Editing a nanobody against an ASCH domain-containing protein

Target, an ASCH domain-containing protein: MWPRIDGLRSLALGTPGELRARLNSLVLAGAKTATAGLTDEYAEEGEELEHVGERLALVDDHDAPVGVVEVTGVDVVRFAEVPWDFARSEGEGDRSIEEWRAGHAAYWARVGTPVTDDSQIVCVRFRLVSARG

Starting nanobody, numbered sequentially along its chain: QVQLVESGGGLVQAGGSLRLSCAASRSIFHRAVVGWYRQAPGKQRELVADITIDVVTKYADSVKGRFTIARDNAKNTAYLQMNSLKPEDTAVYYCNARDLFYGLFDLWGQGTQVTVSS

The predicted pose of the binder on its target:
Amino acid sequence: MWPRIDGLRSLALGTPGELRARLNSLVLAGAKTATAGLTDEYAEEGEELEHVGERLALVDDHDAPVGVVEVTGVDVVRFAEVPWDFARSEGEGDRSIEEWRAGHAAYWARVGTPVTDDSQIVCVRFRLVSARG
Amino acid sequence: QVQLVESGGGLVQAGGSLRLSCAASRSIFHRAVVGWYRQAPGKQRELVADITIDVVTKYADSVKGRFTIARDNAKNTAYLQMNSLKPEDTAVYYCNARDLFYGLFDLWGQGTQVTVSS
Repeated sequence: MWPRIDGLRSLALGTPGELRARLNSLVLAGAKTATAGLTDEYAEEGEELEHVGERLALVDDHDAPVGVVEVTGVDVVRFAEVPWDFARSEGEGDRSIEEWRAGHAAYWARVGTPVTDDSQIVCVRFRLVSARG
Repeated sequence: QVQLVESGGGLVQAGGSLRLSCAASRSIFHRAVVGWYRQAPGKQRELVADITIDVVTKYADSVKGRFTIARDNAKNTAYLQMNSLKPEDTAVYYCNARDLFYGLFDLWGQGTQVTVSS
């Protein structure tokens, strides 16, 4: 189970270190309003999907909250069918859905959780509620 | 294919200024964190400054207030403006361009000598 911070499910983006810090800064700047996860990770952690209206604690490498987001949408789609409007909302600089898929396939392969076209992607949309210093 | 094109080094008196440039192809630059590292003889390579595609900057404490990193995304070029140079700034300066999000590349320039005389 993912940590609960002040009663909120934690949102730990990317891998620890520079990537997480960068992804967090995009959320805090309002440039990143979505994140993609794998259904297999939720199953392994014993976690249900997020729900619309749920608040999540955005955390750093020490599980310290750096902000709070509120979930505005949750969809599960095949990797090959992730829509561009979602990919663009991730705020990670992709210029097309093809770039997003190539980049995420490479990322997930590197972290040991490779995907195929049929892999189930949890597409979580959110908005920033508050920043914490 | 040429990956990173560096320019702008040289010899300058203490208190002077230099501007380093680093250019890459559009396919590299549009997603890169671009930065400069420096290495003086007998020292480890250290970060000087870097800049994200959305212009978030980070500086080493030793250069803060004196150096400015910037990027011109239309020209696929980053710049390091180095003002108020000190003899301690003497080093080889290396441009680095890397894909932070996916790890698709991590590229280094050949290095540019900066020498600051007293």

All structures and outcomes here are computed predictions, judged at the binding interface, and none is a measurement.

1. Q: Binder R26 in CDR1 sits near the like-charged target R95, and L100 in CDR3 rests against target E18, L19 and R22. Is predicted binding up, down or flat after R26K+L100H? A: Down, sharply, with no reliable placement on the target. Lysine keeps the positive charge, so the more polar histidine is a plausible but unproven cause. The starting design remains the running best.

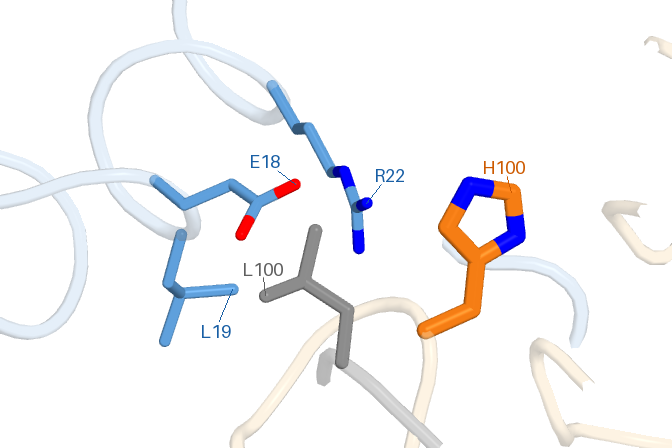
L100H beside target E18, L19 and R22, with the old side chain gray, the new one orange and target residues blue. In every panel, a dashed line is a polar contact in that particular model; the description keeps to bonds found in a majority of the models.

2. Q: Binder R31 in CDR1 forms salt bridges with target D94 and E99, while T52 in CDR2 touches and hydrogen-bonds to target R22. Would R31K+T52N strengthen the predicted grip? A: No, it weakens greatly, and the modelled complex is uncertain. Both edits look conservative, but lysine may not reproduce arginine's spread of hydrogen bonds.

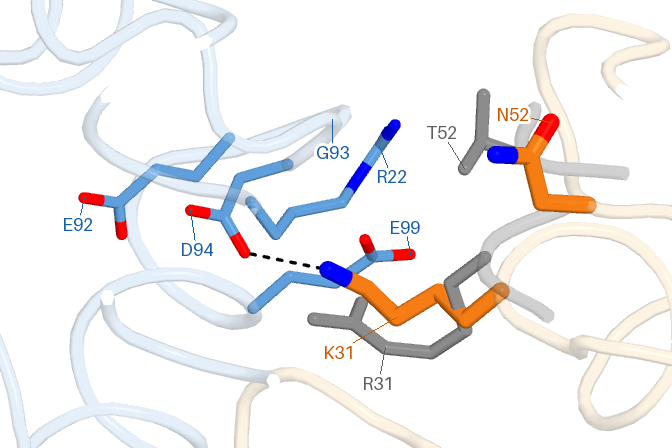
R31K+T52N with target R22, D94 and E99.

3. Q: In CDR3, binder F101 lies against target L19, R22, L23, L26 and E92. Its neighbour Y102 contacts target G103 and hydrogen-bonds to D94, H104 and, through the backbone, R110. With F101N+Y102R, would modelled binding get stronger? A: No, it would be far weaker, with no dependable pose. Polar replacements probably suit this leucine-rich surface poorly.

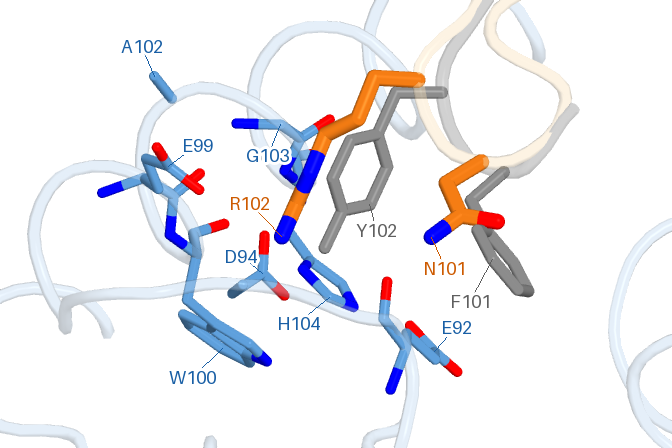
F101N+Y102R overlaid on the earlier pose, near target E92, D94 and H104.

4. Q: Binder H30 in CDR1 leans on target R95 and hydrogen-bonds to E99, while binder F101 covers the target's leucines. What affinity change is expected for H30F+F101L? A: A large decrease, and the mutant cannot be placed reliably. Phenylalanine cannot make histidine's hydrogen bond, and leucine is smaller than the ring it replaces. Either could matter.

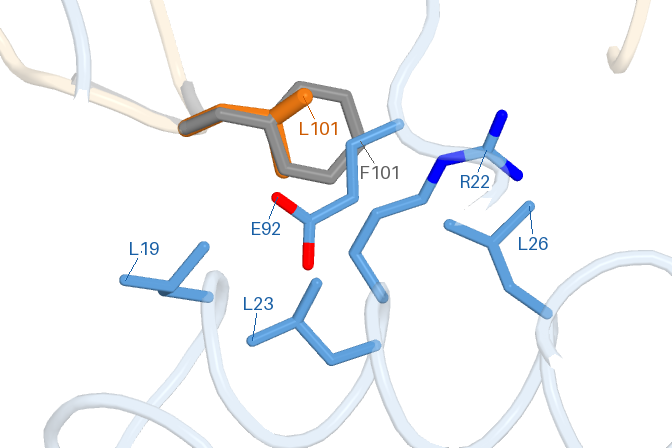
F101L among target L19, R22, L23, L26 and E92.

5. Q: Binder R31 pairs with target D94 and E99, and binder L100 touches target E18, L19 and R22. Is R31G+L100Q predicted to bind more tightly or loosely than the running best? A: Much more loosely, with no trustworthy pose. Giving up a charged anchor and a hydrophobic contact together is probably too costly.

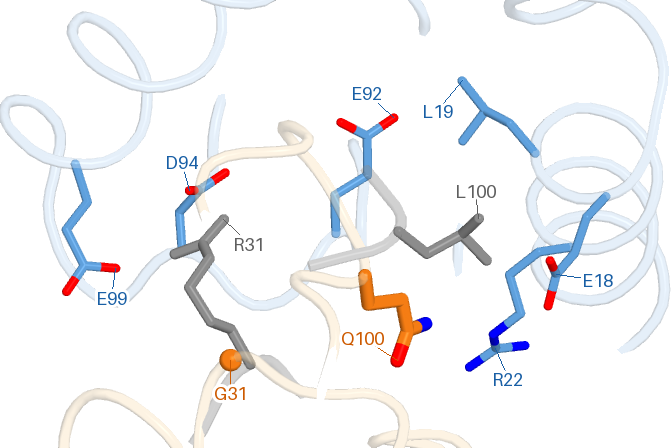
R31G+L100Q overlaid on the earlier pose, near target E18, R22, D94 and E99.

6. Q: Binder L100 meets the target helix carrying E18 and R22, and binder Y102 reaches target D94, G103 and H104. How should L100F+Y102T compare with the running best? A: It is predicted to underperform badly, and its position is unresolved. Phenylalanine may crowd the helix, or threonine may be too short.

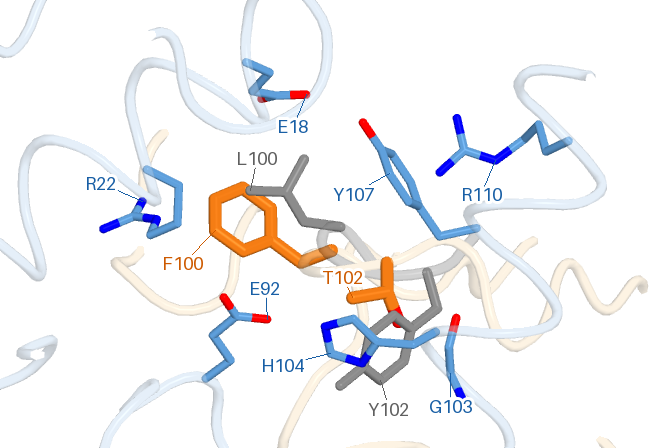
L100F+Y102T with target E18, R22, G103 and H104.

7. Q: Binder R31 and Y102 both contact target D94, with R31 also reaching target E99 and Y102 target H104. Up, down or flat: predicted binding after R31Y+Y102Q? A: Far down, without a convincing pose. Removing a positive charge beside two acids and an aromatic ring beside a helix may both contribute.

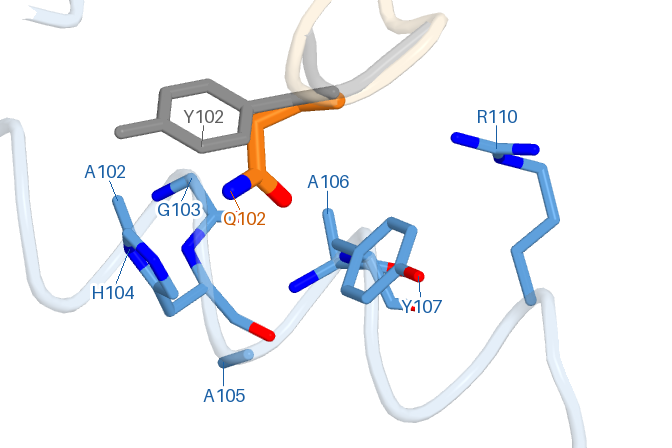
Y102Q overlaid on the earlier pose, near target G103, H104, Y107 and R110.

8. Q: In CDR2, binder T52 hydrogen-bonds to target R22, and binder D54 forms a salt bridge with it. Would T52F+D54A strengthen the modelled grip? A: Yes, and this mutant becomes the running best. F52 lies against target R22 and L26, while A54 makes no lasting contact. Elsewhere, binder S27 gains a hydrogen bond to target R95, and binder R31 loses target E99. Added hydrophobic contact plausibly outweighs the lost polar bonds, though neither edit is tested alone.

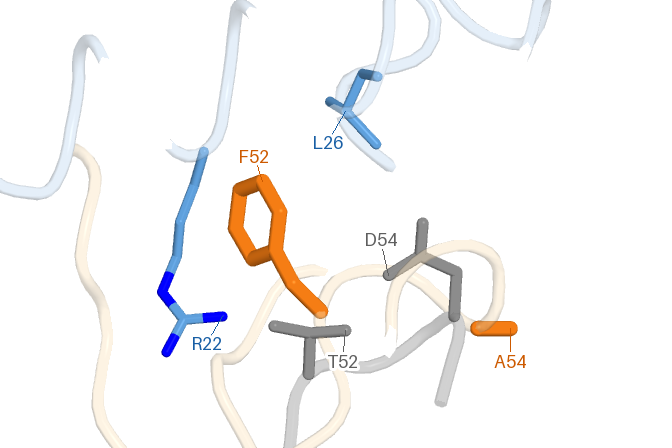
T52F+D54A with target R22 and L26.

9. Q: Binder D50 in CDR2 now forms a salt bridge with target R22, and binder F52 covers target R22 and L26. With D50E+F52H, would predicted binding get stronger? A: No, it would weaken. H52 hydrogen-bonds to target R22 but leaves L26, while E50 loses the bridge and sits near the like-charged target E18. Repulsion and lost hydrophobic contact are both likely costs.

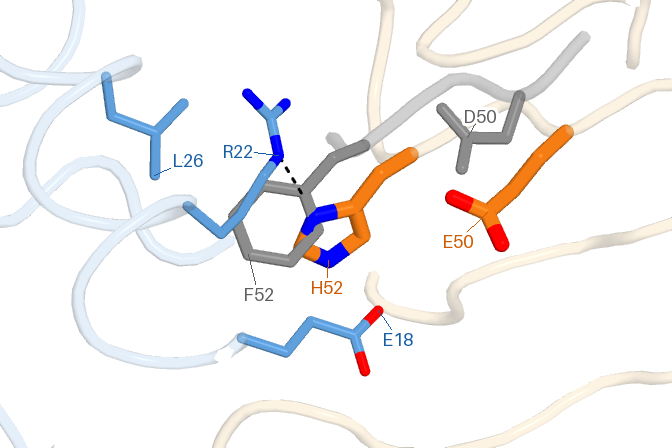
D50E+F52H with target E18, R22 and L26.

10. Q: In CDR1, binder S27 hydrogen-bonds to target R95, while binder R31 touches target G93 and pairs with D94. What affinity change is expected for S27N+R31G? A: A decrease. N27 only grazes target R95, and G31 holds no stable contact, which suggests a looser hold on this target loop.

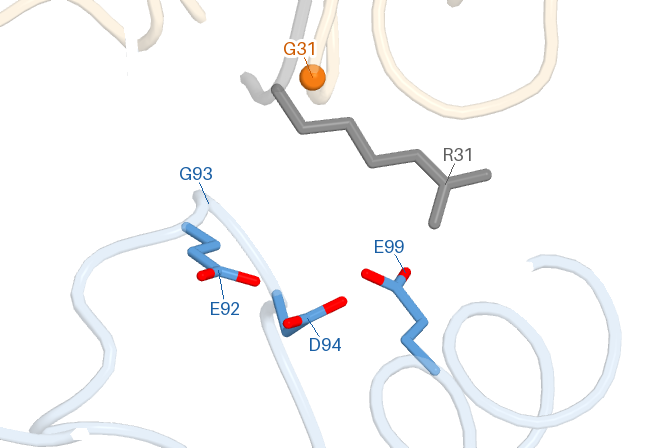
R31G beside target E92, G93, D94 and E99.

11. Q: Binder D50 pairs with target R22. Binder F101 touches target L19, L23 and E92 and has a backbone hydrogen bond with R110. Is D50K+F101L a tighter or looser binder in the prediction? A: Far looser, with no reliable pose. Lysine would put a positive charge beside target R22, and leucine may underfill the ring's space.

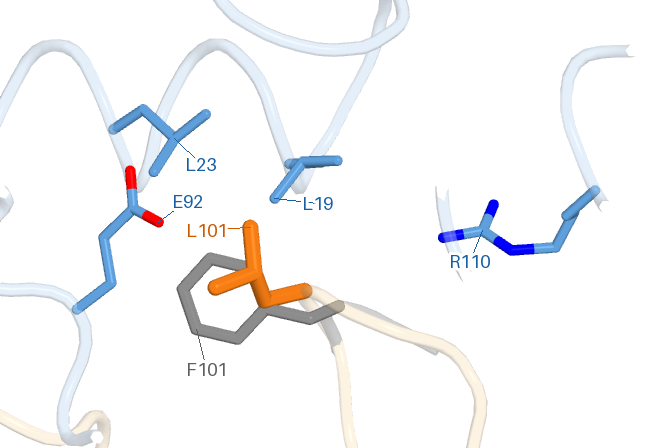
F101L with target L19, L23, E92 and R110.

12. Q: Binder S27 hydrogen-bonds to target R95, and binder D50 bridges to target R22. How should S27D+D50N compare with the running best? A: It is predicted to underperform. D27 gains a salt bridge with target R95, but binder H30 loses its hydrogen bond there, and N50 keeps only a hydrogen bond to target R22. The new bridge apparently does not repay those losses.

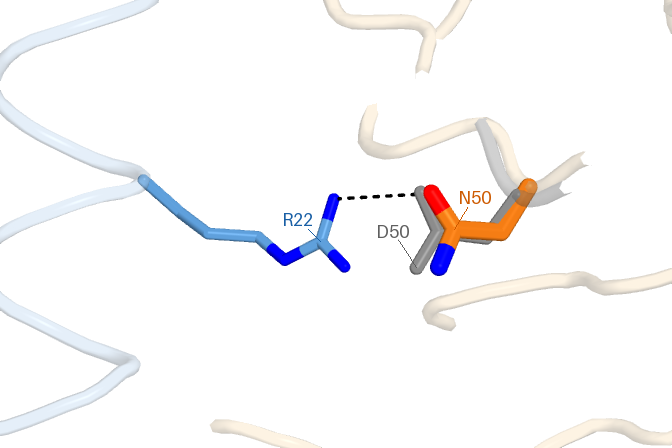
D50N beside target R22.

13. Q: Binder R31 contacts target G93 and D94, while binder F101 sits against target L19, L23 and E92. Up, down or flat: predicted binding after R31H+F101Y? A: Down. H31 touches target G93, D94 and E99, but hydrogen bonds replace the salt bridge. Y101 keeps target L19 and the backbone bond with R110, yet loses L23 and E92. Its hydroxyl may fit poorly, or arginine's charge may be missed.

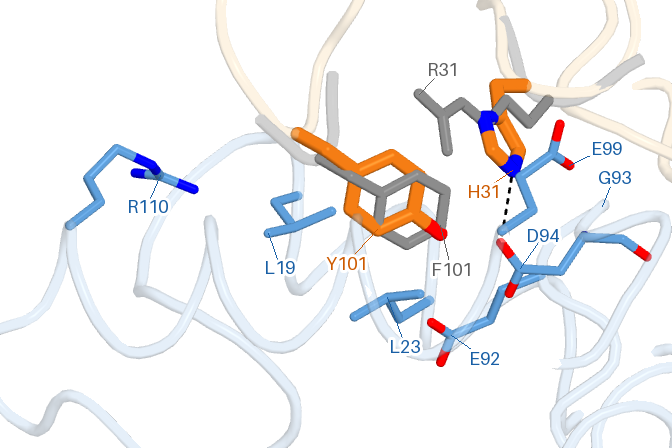
R31H+F101Y with target L19, L23, E92 and D94.

14. Q: Binder V33 in CDR1 touches target R22, and binder Y102 now contacts only target G103. Would V33M+Y102L strengthen the predicted grip? A: Yes, greatly, making this the running best. M33 stays on target R22, while L102 settles against target A106 and Y107 and makes a backbone hydrogen bond with R110. Binder V55 also gains target L26 and A29, as binder V56 loses its contacts. Leucine may fit this helix face better, but methionine could share the credit.

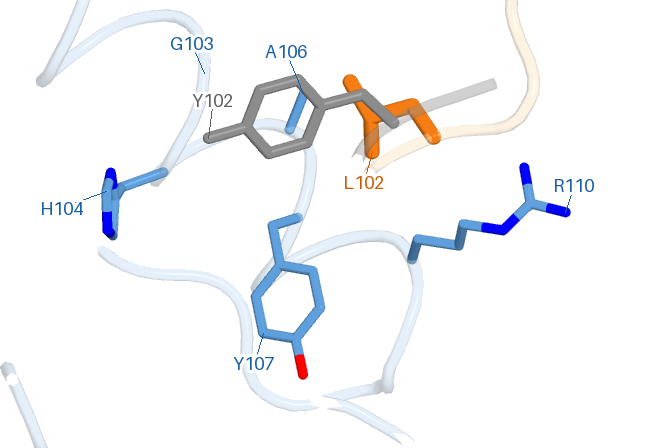
Y102L with target G103, A106, Y107 and R110.

15. Q: Binder F52 covers target R22 and L26, and binder L102 meets target A106 and Y107. With F52S+L102W, would modelled binding get stronger? A: No, it would be far weaker, and the pose becomes uncertain. Serine probably leaves the hydrophobic patch uncovered, and tryptophan may be too bulky.

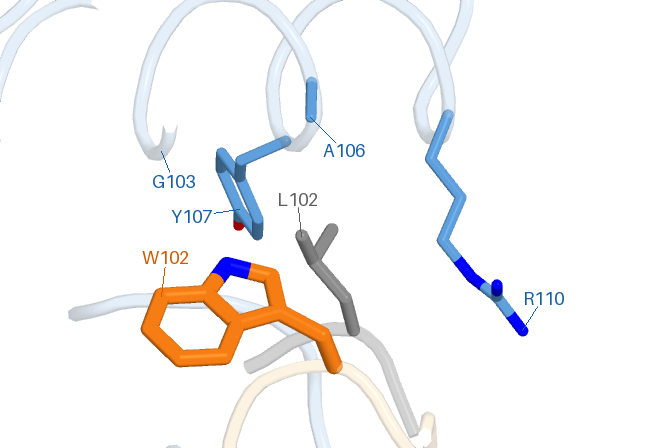
L102W overlaid on the earlier pose, near target A106, Y107 and R110.

16. Q: Binder F52 rests on target R22 and L26, and binder L100 on target E18 and R22. What affinity change is expected for F52L+L100G? A: A large decrease. L52 keeps both partners, but G100 offers only a backbone hydrogen bond to target R22. Binder D50 loses its salt bridge, and binder R31 loses close contact with target G93 and D94. Removing the side chain at 100 may unsettle the interface, though the lost ring could also matter.

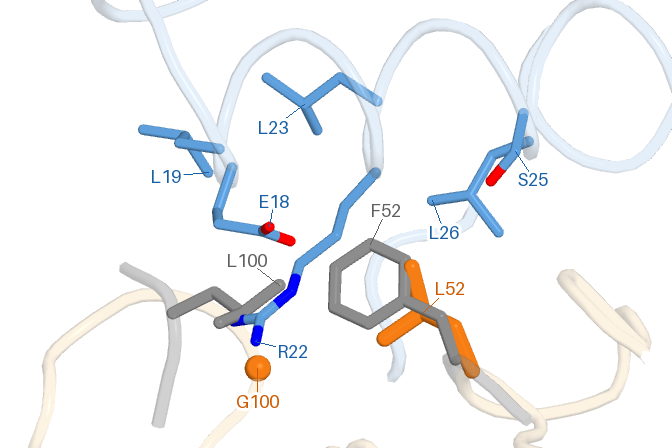
F52L+L100G with target E18, L19, R22 and L26.

The best design overall is mutant 14, which carries V33M+T52F+D54A+Y102L and is predicted to bind far better than the start: QVQLVESGGGLVQAGGSLRLSCAASRSIFHRAMVGWYRQAPGKQRELVADIFIAVVTKYADSVKGRFTIARDNAKNTAYLQMNSLKPEDTAVYYCNARDLFLGLFDLWGQGTQVTVSS

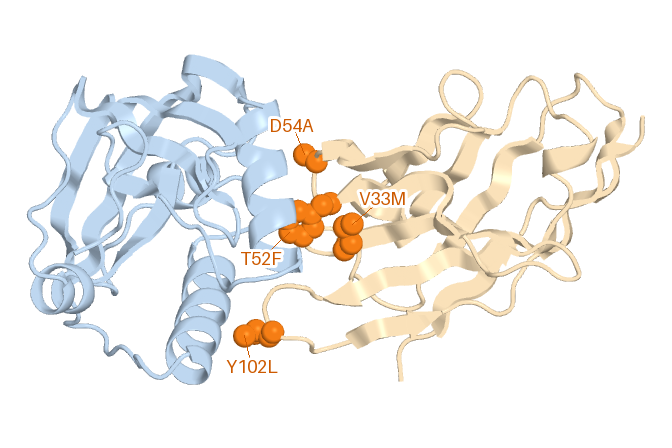
The final complex, with the target pale blue, the binder pale orange and side chains changed from the start as orange spheres.

What does this target want? The predictions favor hydrophobic cover along two helices. On one, binder M33, F52 and L100 surround target R22, while binder F52 and F101 cover the target leucines. On the other, a medium-sized aliphatic residue, binder L102, meets target A106 and Y107.

They also favor matched charges: binder D50 with target R22, binder R31 with target D94, and binder R98 with target E18. Binder S27 and H30 add hydrogen bonds to target R95, and the salt bridge from binder position 54 appears dispensable.

The predictions argue against small or polar residues at binder positions 52 and 102, tryptophan at 102, and the replacements tried for R31, D50, L100 and F101. Because every mutant pairs two edits, these preferences are inferences from combinations.